Side-chain replacements in a minibinder against a Geomicrobium TetR family regulator

The starting design was a 64-residue helical minibinder that rested its first and third helices against a TetR family transcriptional regulator from Geomicrobium.

Target sequence: MSTKERIVYEAMRAFASKGYEGTTLAEIAANVGIKKPSLYNHFKNKDELYLVVAEKVMNELIEELRKSIETYTHQDLEQHIRQSLEQSCEFIIKKHEGMMYKRFMIFPPVAIHKEVKAIVRDGDERMNAQLVTLYNRGIEENQFHHLSKEQFIASYFCLLDGLFTESFIYEERDFKQRFNHAWDVFWRGVCY

Starting binder: SLARRARAAFLYFAYLYHNGASVEEMEKAFDYFKDRFGSVSRFSEAVELLRDVLREYRAYKARQ

Co-folded model of the target and the binder:
């Protein structure tokens, strides 16, 4: 990894664990094994570094979704969509990038919240484009009879966002049980 | 259930955050969450997240 890539990686881990205010550039430089002035060769300030990290994490989530859709394309439609949703949940729940994502999605740093929200908005649009692939398959295979593209995307995100917020609250066993029940209703709804 | 009440309290804190509540309001919302749910192990991650966010909010407001 380049020095710049190592700075971004260490910054992501620090922001994920301690937040924007709890992280210093000196600490990030120390974790990389460089002096603070060397960090400034790559980034003007903490705000710029945070935004680069947030954009990188958003891009990784979008790439995870794209890869999941590609990986499961040979399964039946229900499993194709279900597995794609589950992989997005797994990214958000379990990886360090997922913790960073959860922080800036729910609690964007107040000082740069507009810039962070713009990154999220762009990311949501790019995720919508990926979900159109799943929708089109449902149409092509005659499984969606009364479902618009907009209804599919909205209900998919409502389910993902609901599961996302529940992952903070429920133990894994209870979470899986609730996911199974929510999925059954969702799937019946989209196939109606 | 306890989980639904925890979710509601968590979302109330998030609501205050997005609507620019005073540090005092944010502290009361955090204290309520921590006092009610902080001894329950399944909520420990949520408590630590809200604690970190409150610390960030205080620091930001102190600079204003």
């Amino acid at each position: 990894m380049s020095t710049k890539e190592r700075i971004v990686y260490e910054a992501m881990r620090a922001f994920a664990s301690k937040g924007y205010e709890g992280t210093t550039l000196a600490e990030i430089a120390a974790n990389v094994g460089i002096k603070k002035p060397s960090l400034y060769n790559h980034f003007k300030n903490k705000d710029e570094l945070y935004l680069v990290v947030a954009e990188k994490v958003m891009n990784e989530l979008i790439e995870e979704l794209r890869k999941s859709i590609e990986t499961y394309t040979h399964q039946d439609l229900e499993q194709h969509i279900r597995q794609s949703l589950e992989q997005s949940c797994e990214f958000i729940i379990k990886k360090h990038e997922g913790m960073m994502y959860k922080r800036f999605m729910i609690f964007p740093p107040v000082a740069i919240h507009k810039e962070v929200k713009a990154i999220v908005r762009d990311g949501d649009e790019r995720m919508n484009a990926q979900l159109v692939t799943l929708y089109n398959r449902g149409i092509e295979e005659n499984q969606f009879h009364h479902l618009s593209k907009e209804q599919f995307i909205a209900s998919y995100f409502c389910l993902l966002d609901g599961l996302f917020t529940e992952s903070f609250i429920y133990e894994e066993r209870d979470f899986k049980q609730r996911f199974n029940h929510a999925w059954d209703v969702f799937w019946r709804g989209v196939c109606y | 259930s306890l989980a639904r009440r925890a979710r509601a309290a968590f979302l109330y804190f998030a609501y205050l955050y997005h609507n620019g509540a005073s540090v005092e309001e944010m502290e009361k919302a955090f204290d309520y969450f921590k006092d009610r749910f902080g001894s329950v192990s399944r909520f420990s991650e949520a408590v630590e997240l809200l604690r970190d966010v409150l610390r960030e909010y205080r620091a930001y407001k102190a600079r204003q």

The binder's Phe10, Phe13, Ala14, Tyr17, Leu49, Leu50 and Val53 surrounded Phe107, a loop residue of the target. Other binder residues reached the target's Phe168 to Glu171 on one side and Pro108 to Ala111 on the other, while the binder's Asp52 formed a salt bridge with target Arg103.

Every structure and outcome here came from a structure prediction model, and binding was never measured. Each variant was built on and compared with the template, meaning the best design up to that point.

The first variant combined F10M and Y17M. Phe10 had packed against the target's Ile106, Phe107 and Phe168, and Tyr17 against its Phe107, Pro108 and Val110, with a hydrogen bond to the Pro108 backbone. This variant was less likely to bind, by the model, which could not place it with confidence. Flexible methionines may fill this surface less well than rigid rings, though either replacement could have been responsible.

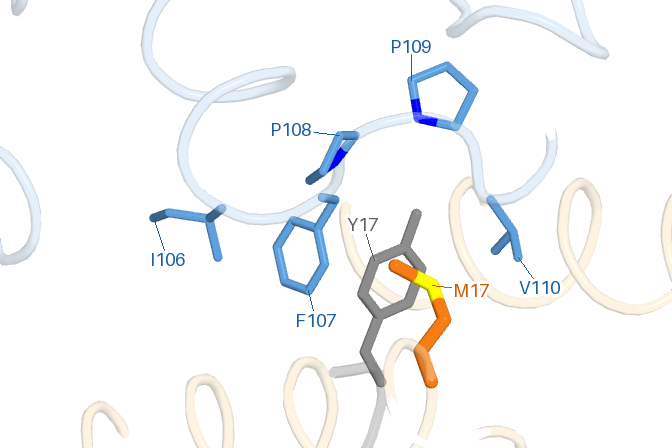
Y17M beside target Phe107, Pro108 and Val110, with the old side chain in gray, the new one in orange and target residues in blue. The close-ups each come from a single predicted structure, whose polar contacts are dashed; the text counts only contacts that most of the models share.

E45V and A59E changed residues that only grazed the target, at Met99 and Glu21 respectively. Predicted affinity held about steady. Val45 brushed target Phe168, and Glu59 sat near the like charge of target Glu21. The binder's Glu56 meanwhile gained a salt bridge to target Arg103, so small gains and losses may have cancelled.

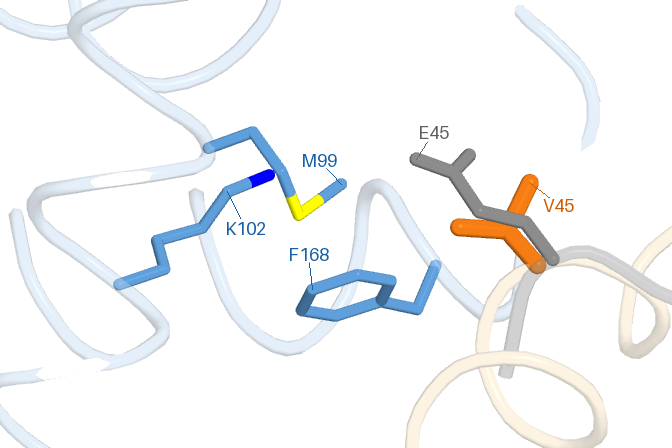
E45V with target Met99, Lys102 and Phe168.

Y17F removed the hydroxyl from the ring lying on the target loop, and R63Y replaced an arginine in faint contact with target Glu21 and Ala111. The pair came out level in the prediction. Phe17 kept the packing but lost the hydrogen bond, and Tyr63 made no lasting contact. The ring therefore seemed to matter more than its hydroxyl.

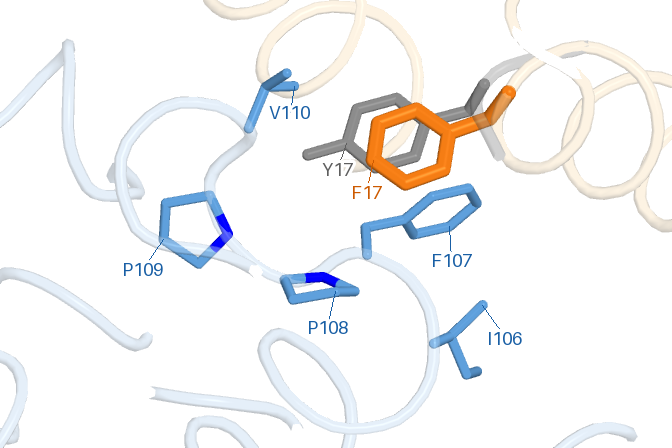
Y17F against the target loop from Ile106 to Val110.

R63K altered that same lightly engaged arginine alone. The modelled interface was about as good as before. Lys63 just reached target Glu21, as might be expected of a similar side chain at the rim.

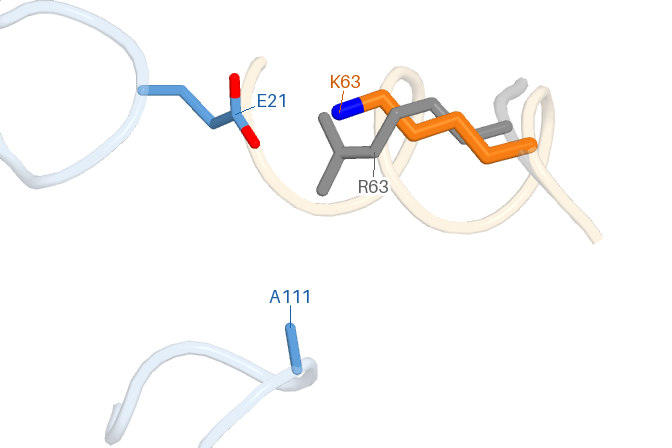
R63K near target Glu21 and Ala111.

Next came A3W with L49E. Ala3 had rested on target Tyr170, and Leu49 on target Arg103, Phe107 and Phe168. Predicted affinity fell, and no reliable pose emerged. Burying a carboxylate between two phenylalanines is probably costly even with an arginine nearby, but the bulky tryptophan could also have crowded its site.

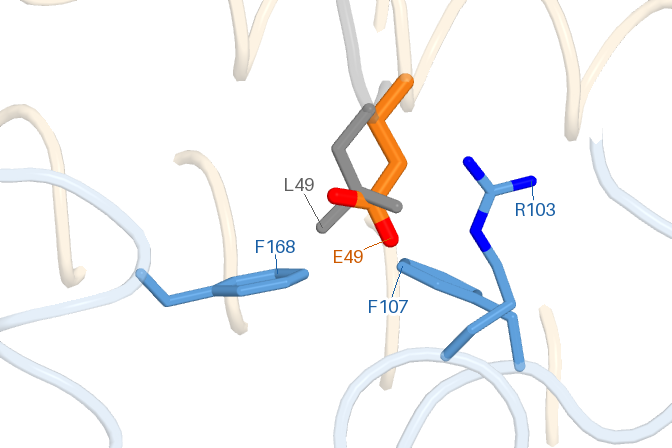
L49E among target Arg103, Phe107 and Phe168.

E56R reversed the charge of a residue that lay against target Tyr20, Glu21 and Pro109. The variant came out behind in the prediction, with its placement uncertain. Arginine may have been too long for the space or been repelled by target Arg103, which Glu56 had reached in an earlier variant.

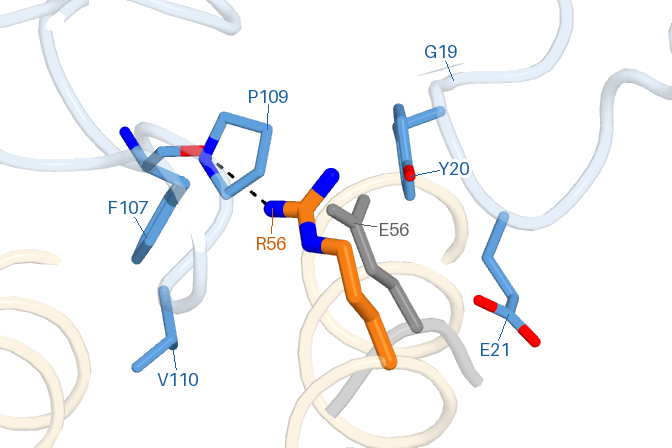
E56R near target Tyr20, Glu21 and Pro109.

H18N replaced a histidine that hydrogen bonded to the target's Ile106 backbone and leaned on its Pro108. The modelled interface improved, and this variant became the template. Asn18 kept the hydrogen bond without the proline packing. Elsewhere, the binder's Arg7 bonded to target Thr165, and its Glu56 paired with target Arg103. A compact amide perhaps met the backbone with less crowding than a ring.

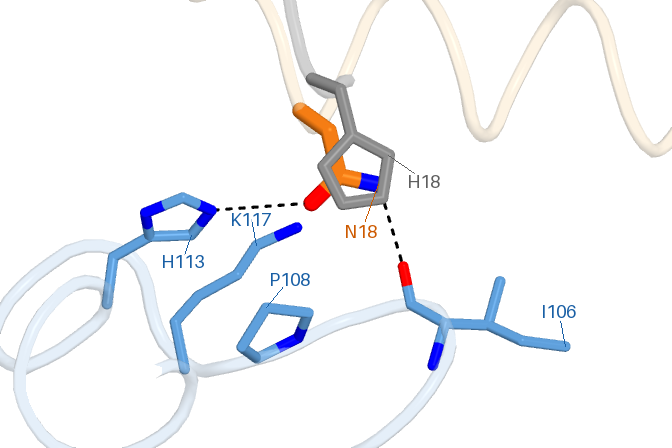
H18N beside target Ile106 and Pro108.

F43L and L50I changed the residues lying on target Ile169 and Phe107, respectively. By the model, binding was about as likely as before. Leu43 still covered Ile169, while Ile50 drew back to a faint contact with Phe107. Both positions apparently tolerated another hydrophobic shape.

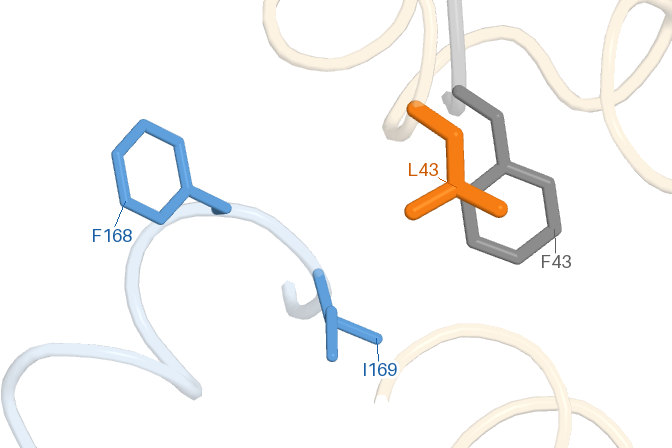
F43L next to target Phe168 and Ile169.

R4Y replaced an arginine that skimmed target Tyr170, and Y17I replaced the ring on target Phe107, Pro108 and Val110. Predicted affinity fell sharply, and the model found no dependable pose. Short, branched isoleucine probably could not span the loop as tyrosine and phenylalanine had. That fitted the methionine result, although neither replacement at position 17 was tested alone.

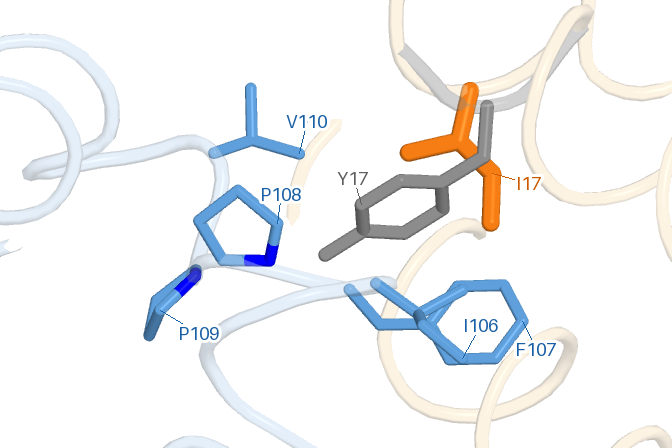
Y17I, laid onto the earlier design's pose, beside target Phe107, Pro108 and Val110.

F10I and Y60V swapped two rings for branched side chains. Phe10 had touched target Ile106, Phe107 and Phe168, and Tyr60 had covered target Val110 and Ala111. The modelled interface deteriorated. Ile10 traded all its former partners for target Ile169, Val60 kept only Val110, and the binder's Glu56 lost its salt bridge. Reduced hydrophobic coverage at either site was a plausible cause.

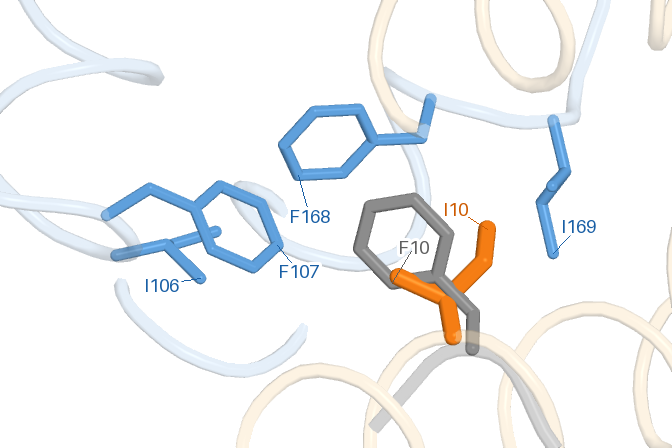
F10I with target Ile106, Phe107, Phe168 and Ile169.

In the following variant, E48K changed a residue with no stable target contact, and V53S changed one that packed on target Phe107. It came out far ahead in the prediction and became the template. Lys48 hydrogen bonded to the target's Ser17 backbone despite lying near the like charge of its Arg103, and Ser53 stayed against Phe107. The binder's Glu45 gained contacts with target Met99 and Lys102, and its Arg55 with target Glu21, while its Glu56 and Arg63 lost salt bridges. The new hydrogen bond, the smaller residue at 53, or both may have let the third helix settle better.

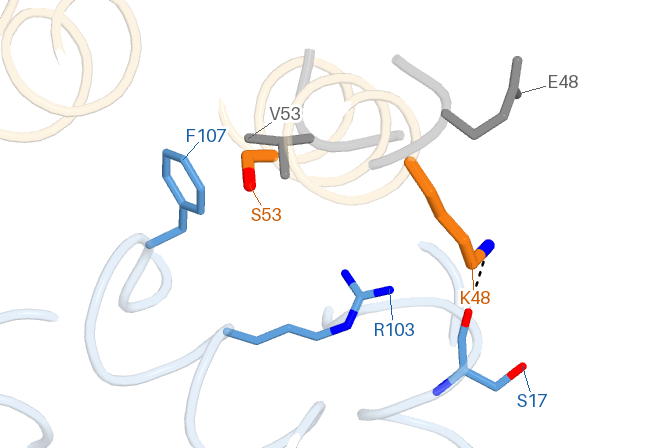
V53S and E48K with target Ser17, Arg103 and Phe107.

F43Y was then paired with E56Q. Phe43 had packed on target Ile169, and Glu56 on target Tyr20, Glu21 and Pro109, with a hydrogen bond to the Val110 backbone. This variant was more likely to bind, by the model, and both replacements were carried forward. Tyr43 stayed on Ile169, while Gln56 packed on Tyr20 and bonded to the target's Phe107 backbone. Unlike glutamate, glutamine can donate a hydrogen bond to a carbonyl and carries no charge to repel Glu21. That might explain the gain, though Tyr43 could have contributed.

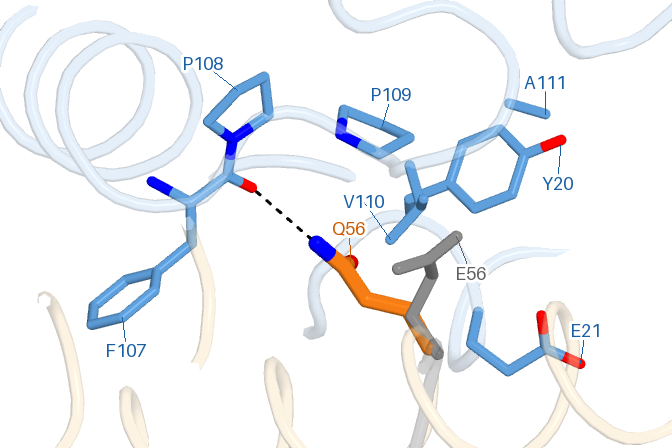
E56Q among target Tyr20, Glu21 and the loop from Phe107 to Ala111.

R42K was combined with S53V, which restored the original valine. Arg42 had packed along target Ile169, Tyr170 and Glu171 and bonded to the backbone of the first two, while Ser53 touched target Phe107. The modelled interface deteriorated badly. Lys42 kept only packing on Tyr170, probably because its amine could not reproduce arginine's spread of hydrogen bonds. Val53 still touched Phe107, but the binder's Gln56 lost its backbone bond there, so added bulk at 53 may have shared the blame.

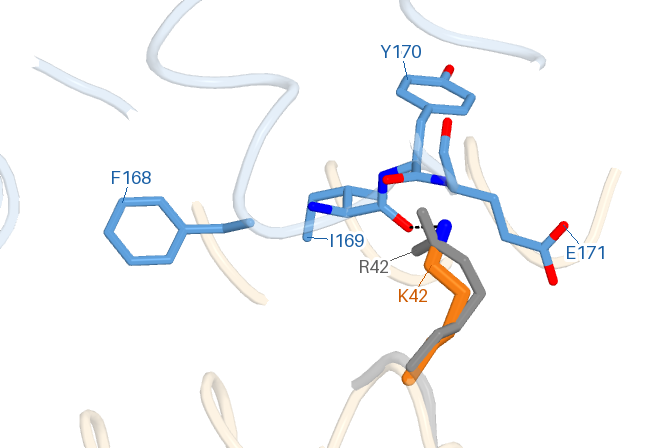
R42K beside target Ile169, Tyr170 and Glu171.

R7K and R55N replaced arginines resting on target Ile169 and Glu21, respectively. Predicted affinity was essentially unchanged. Lys7 kept its packing and formed a salt bridge with target Glu166, but lay near the like charge of target Arg178. Asn55 hardly reached Glu21, and such losses may have offset the new bridge.

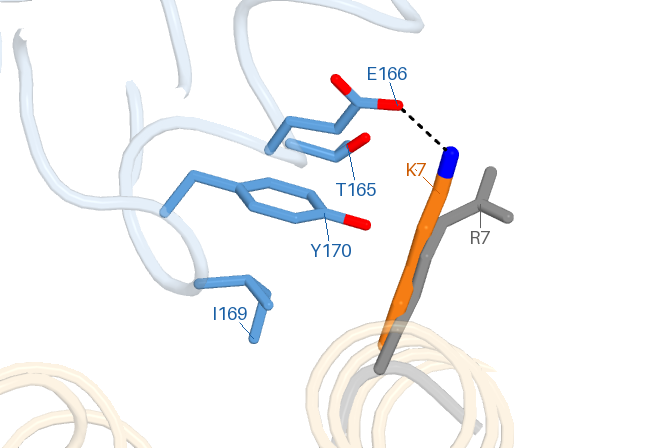
R7K near target Glu166 and Ile169.

R7K appeared again with A46V, at an alanine in marginal contact with target Phe168. The variant finished even with the template in the prediction. Lys7 again paired with target Glu166 and Val46 packed on Phe168, while the binder's Glu45 lost touch with target Met99. Added contacts evidently did not guarantee a gain.

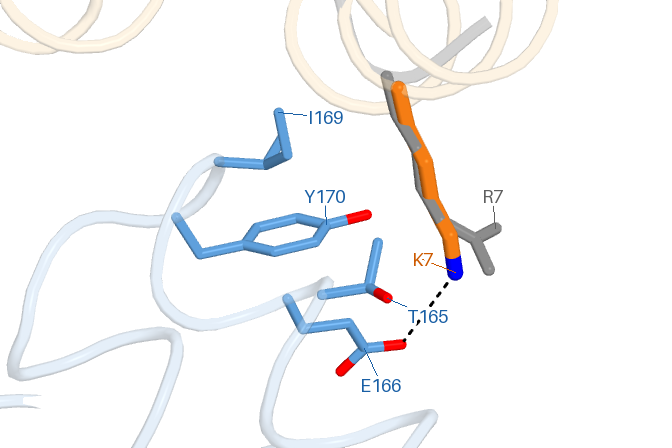
R7K with target Thr165, Glu166, Ile169 and Tyr170.

E45R and R55Y changed a glutamate lying on target Met99 and Phe168 and the arginine on target Glu21. The result was less likely to bind, by the model. Arg45 bonded to the target's Ser167 backbone but sat close to its positive Lys102, and Tyr55 stayed on Glu21. The binder's Arg42 also lost part of its hold on target Ile169 and Tyr170. Repulsion at 45, unlikely with glutamate or valine, may have shifted this end of the helix, though Tyr55 could not be ruled out.

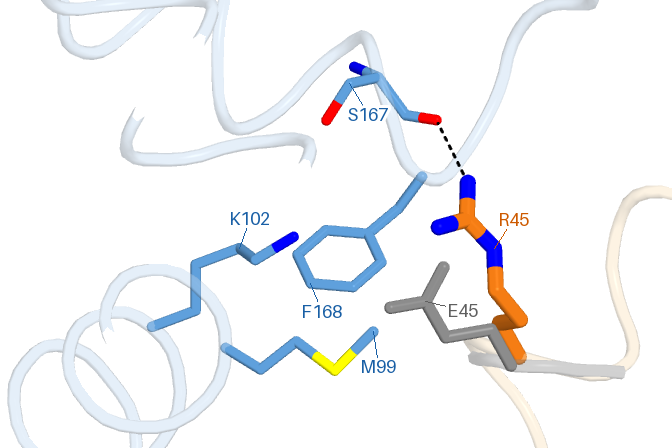
E45R among target Met99, Lys102, Ser167 and Phe168.

The best design overall carried H18N, F43Y, E48K, V53S and E56Q. It came out far ahead of the starting design in the prediction, with a confidently modelled interface.

Final binder: SLARRARAAFLYFAYLYNNGASVEEMEKAFDYFKDRFGSVSRYSEAVKLLRDSLRQYRAYKARQ

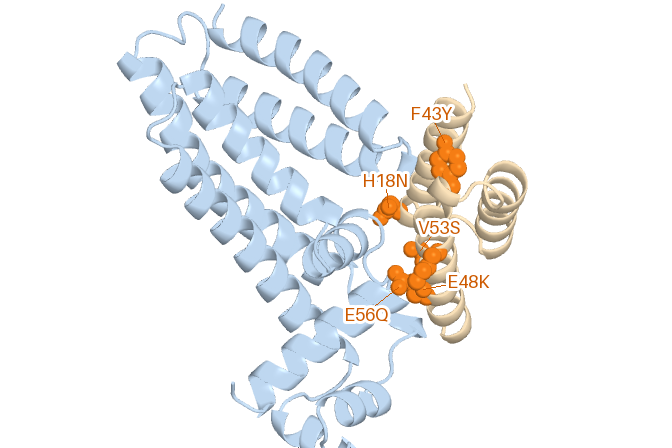
The whole final complex, with the target in pale blue, the binder in pale orange and side chains that differ from the start as orange spheres.

For this target, the predictions favored a largely hydrophobic cradle around its Phe107, with aromatic rings at binder positions 10 and 17 and leucine at 49, supported by Phe13, Ala14 and Leu50. The binder's Tyr60 covered target Val110 and Ala111, while position 43 accepted phenylalanine, leucine or tyrosine against target Ile169.

Around that core, the predictions favored hydrogen bonds to the target's backbone: binder Asn18 to Ile106, Gln56 to Phe107, Lys48 to Ser17, and Arg42 to Ile169 and Tyr170. The best design also had a small serine at 53 and kept its Asp52 paired with target Arg103. Binder positions 7, 59 and 63 seemed tolerant of the replacements tried.

The clearest thing to avoid was arginine at binder position 56. The predictions also argued against losing the rings at 10, 17 or 60, glutamate at 49, arginine at 45, and lysine at 42 together with valine at 53. Those warnings came from paired replacements, so the share owed to each residue remained uncertain.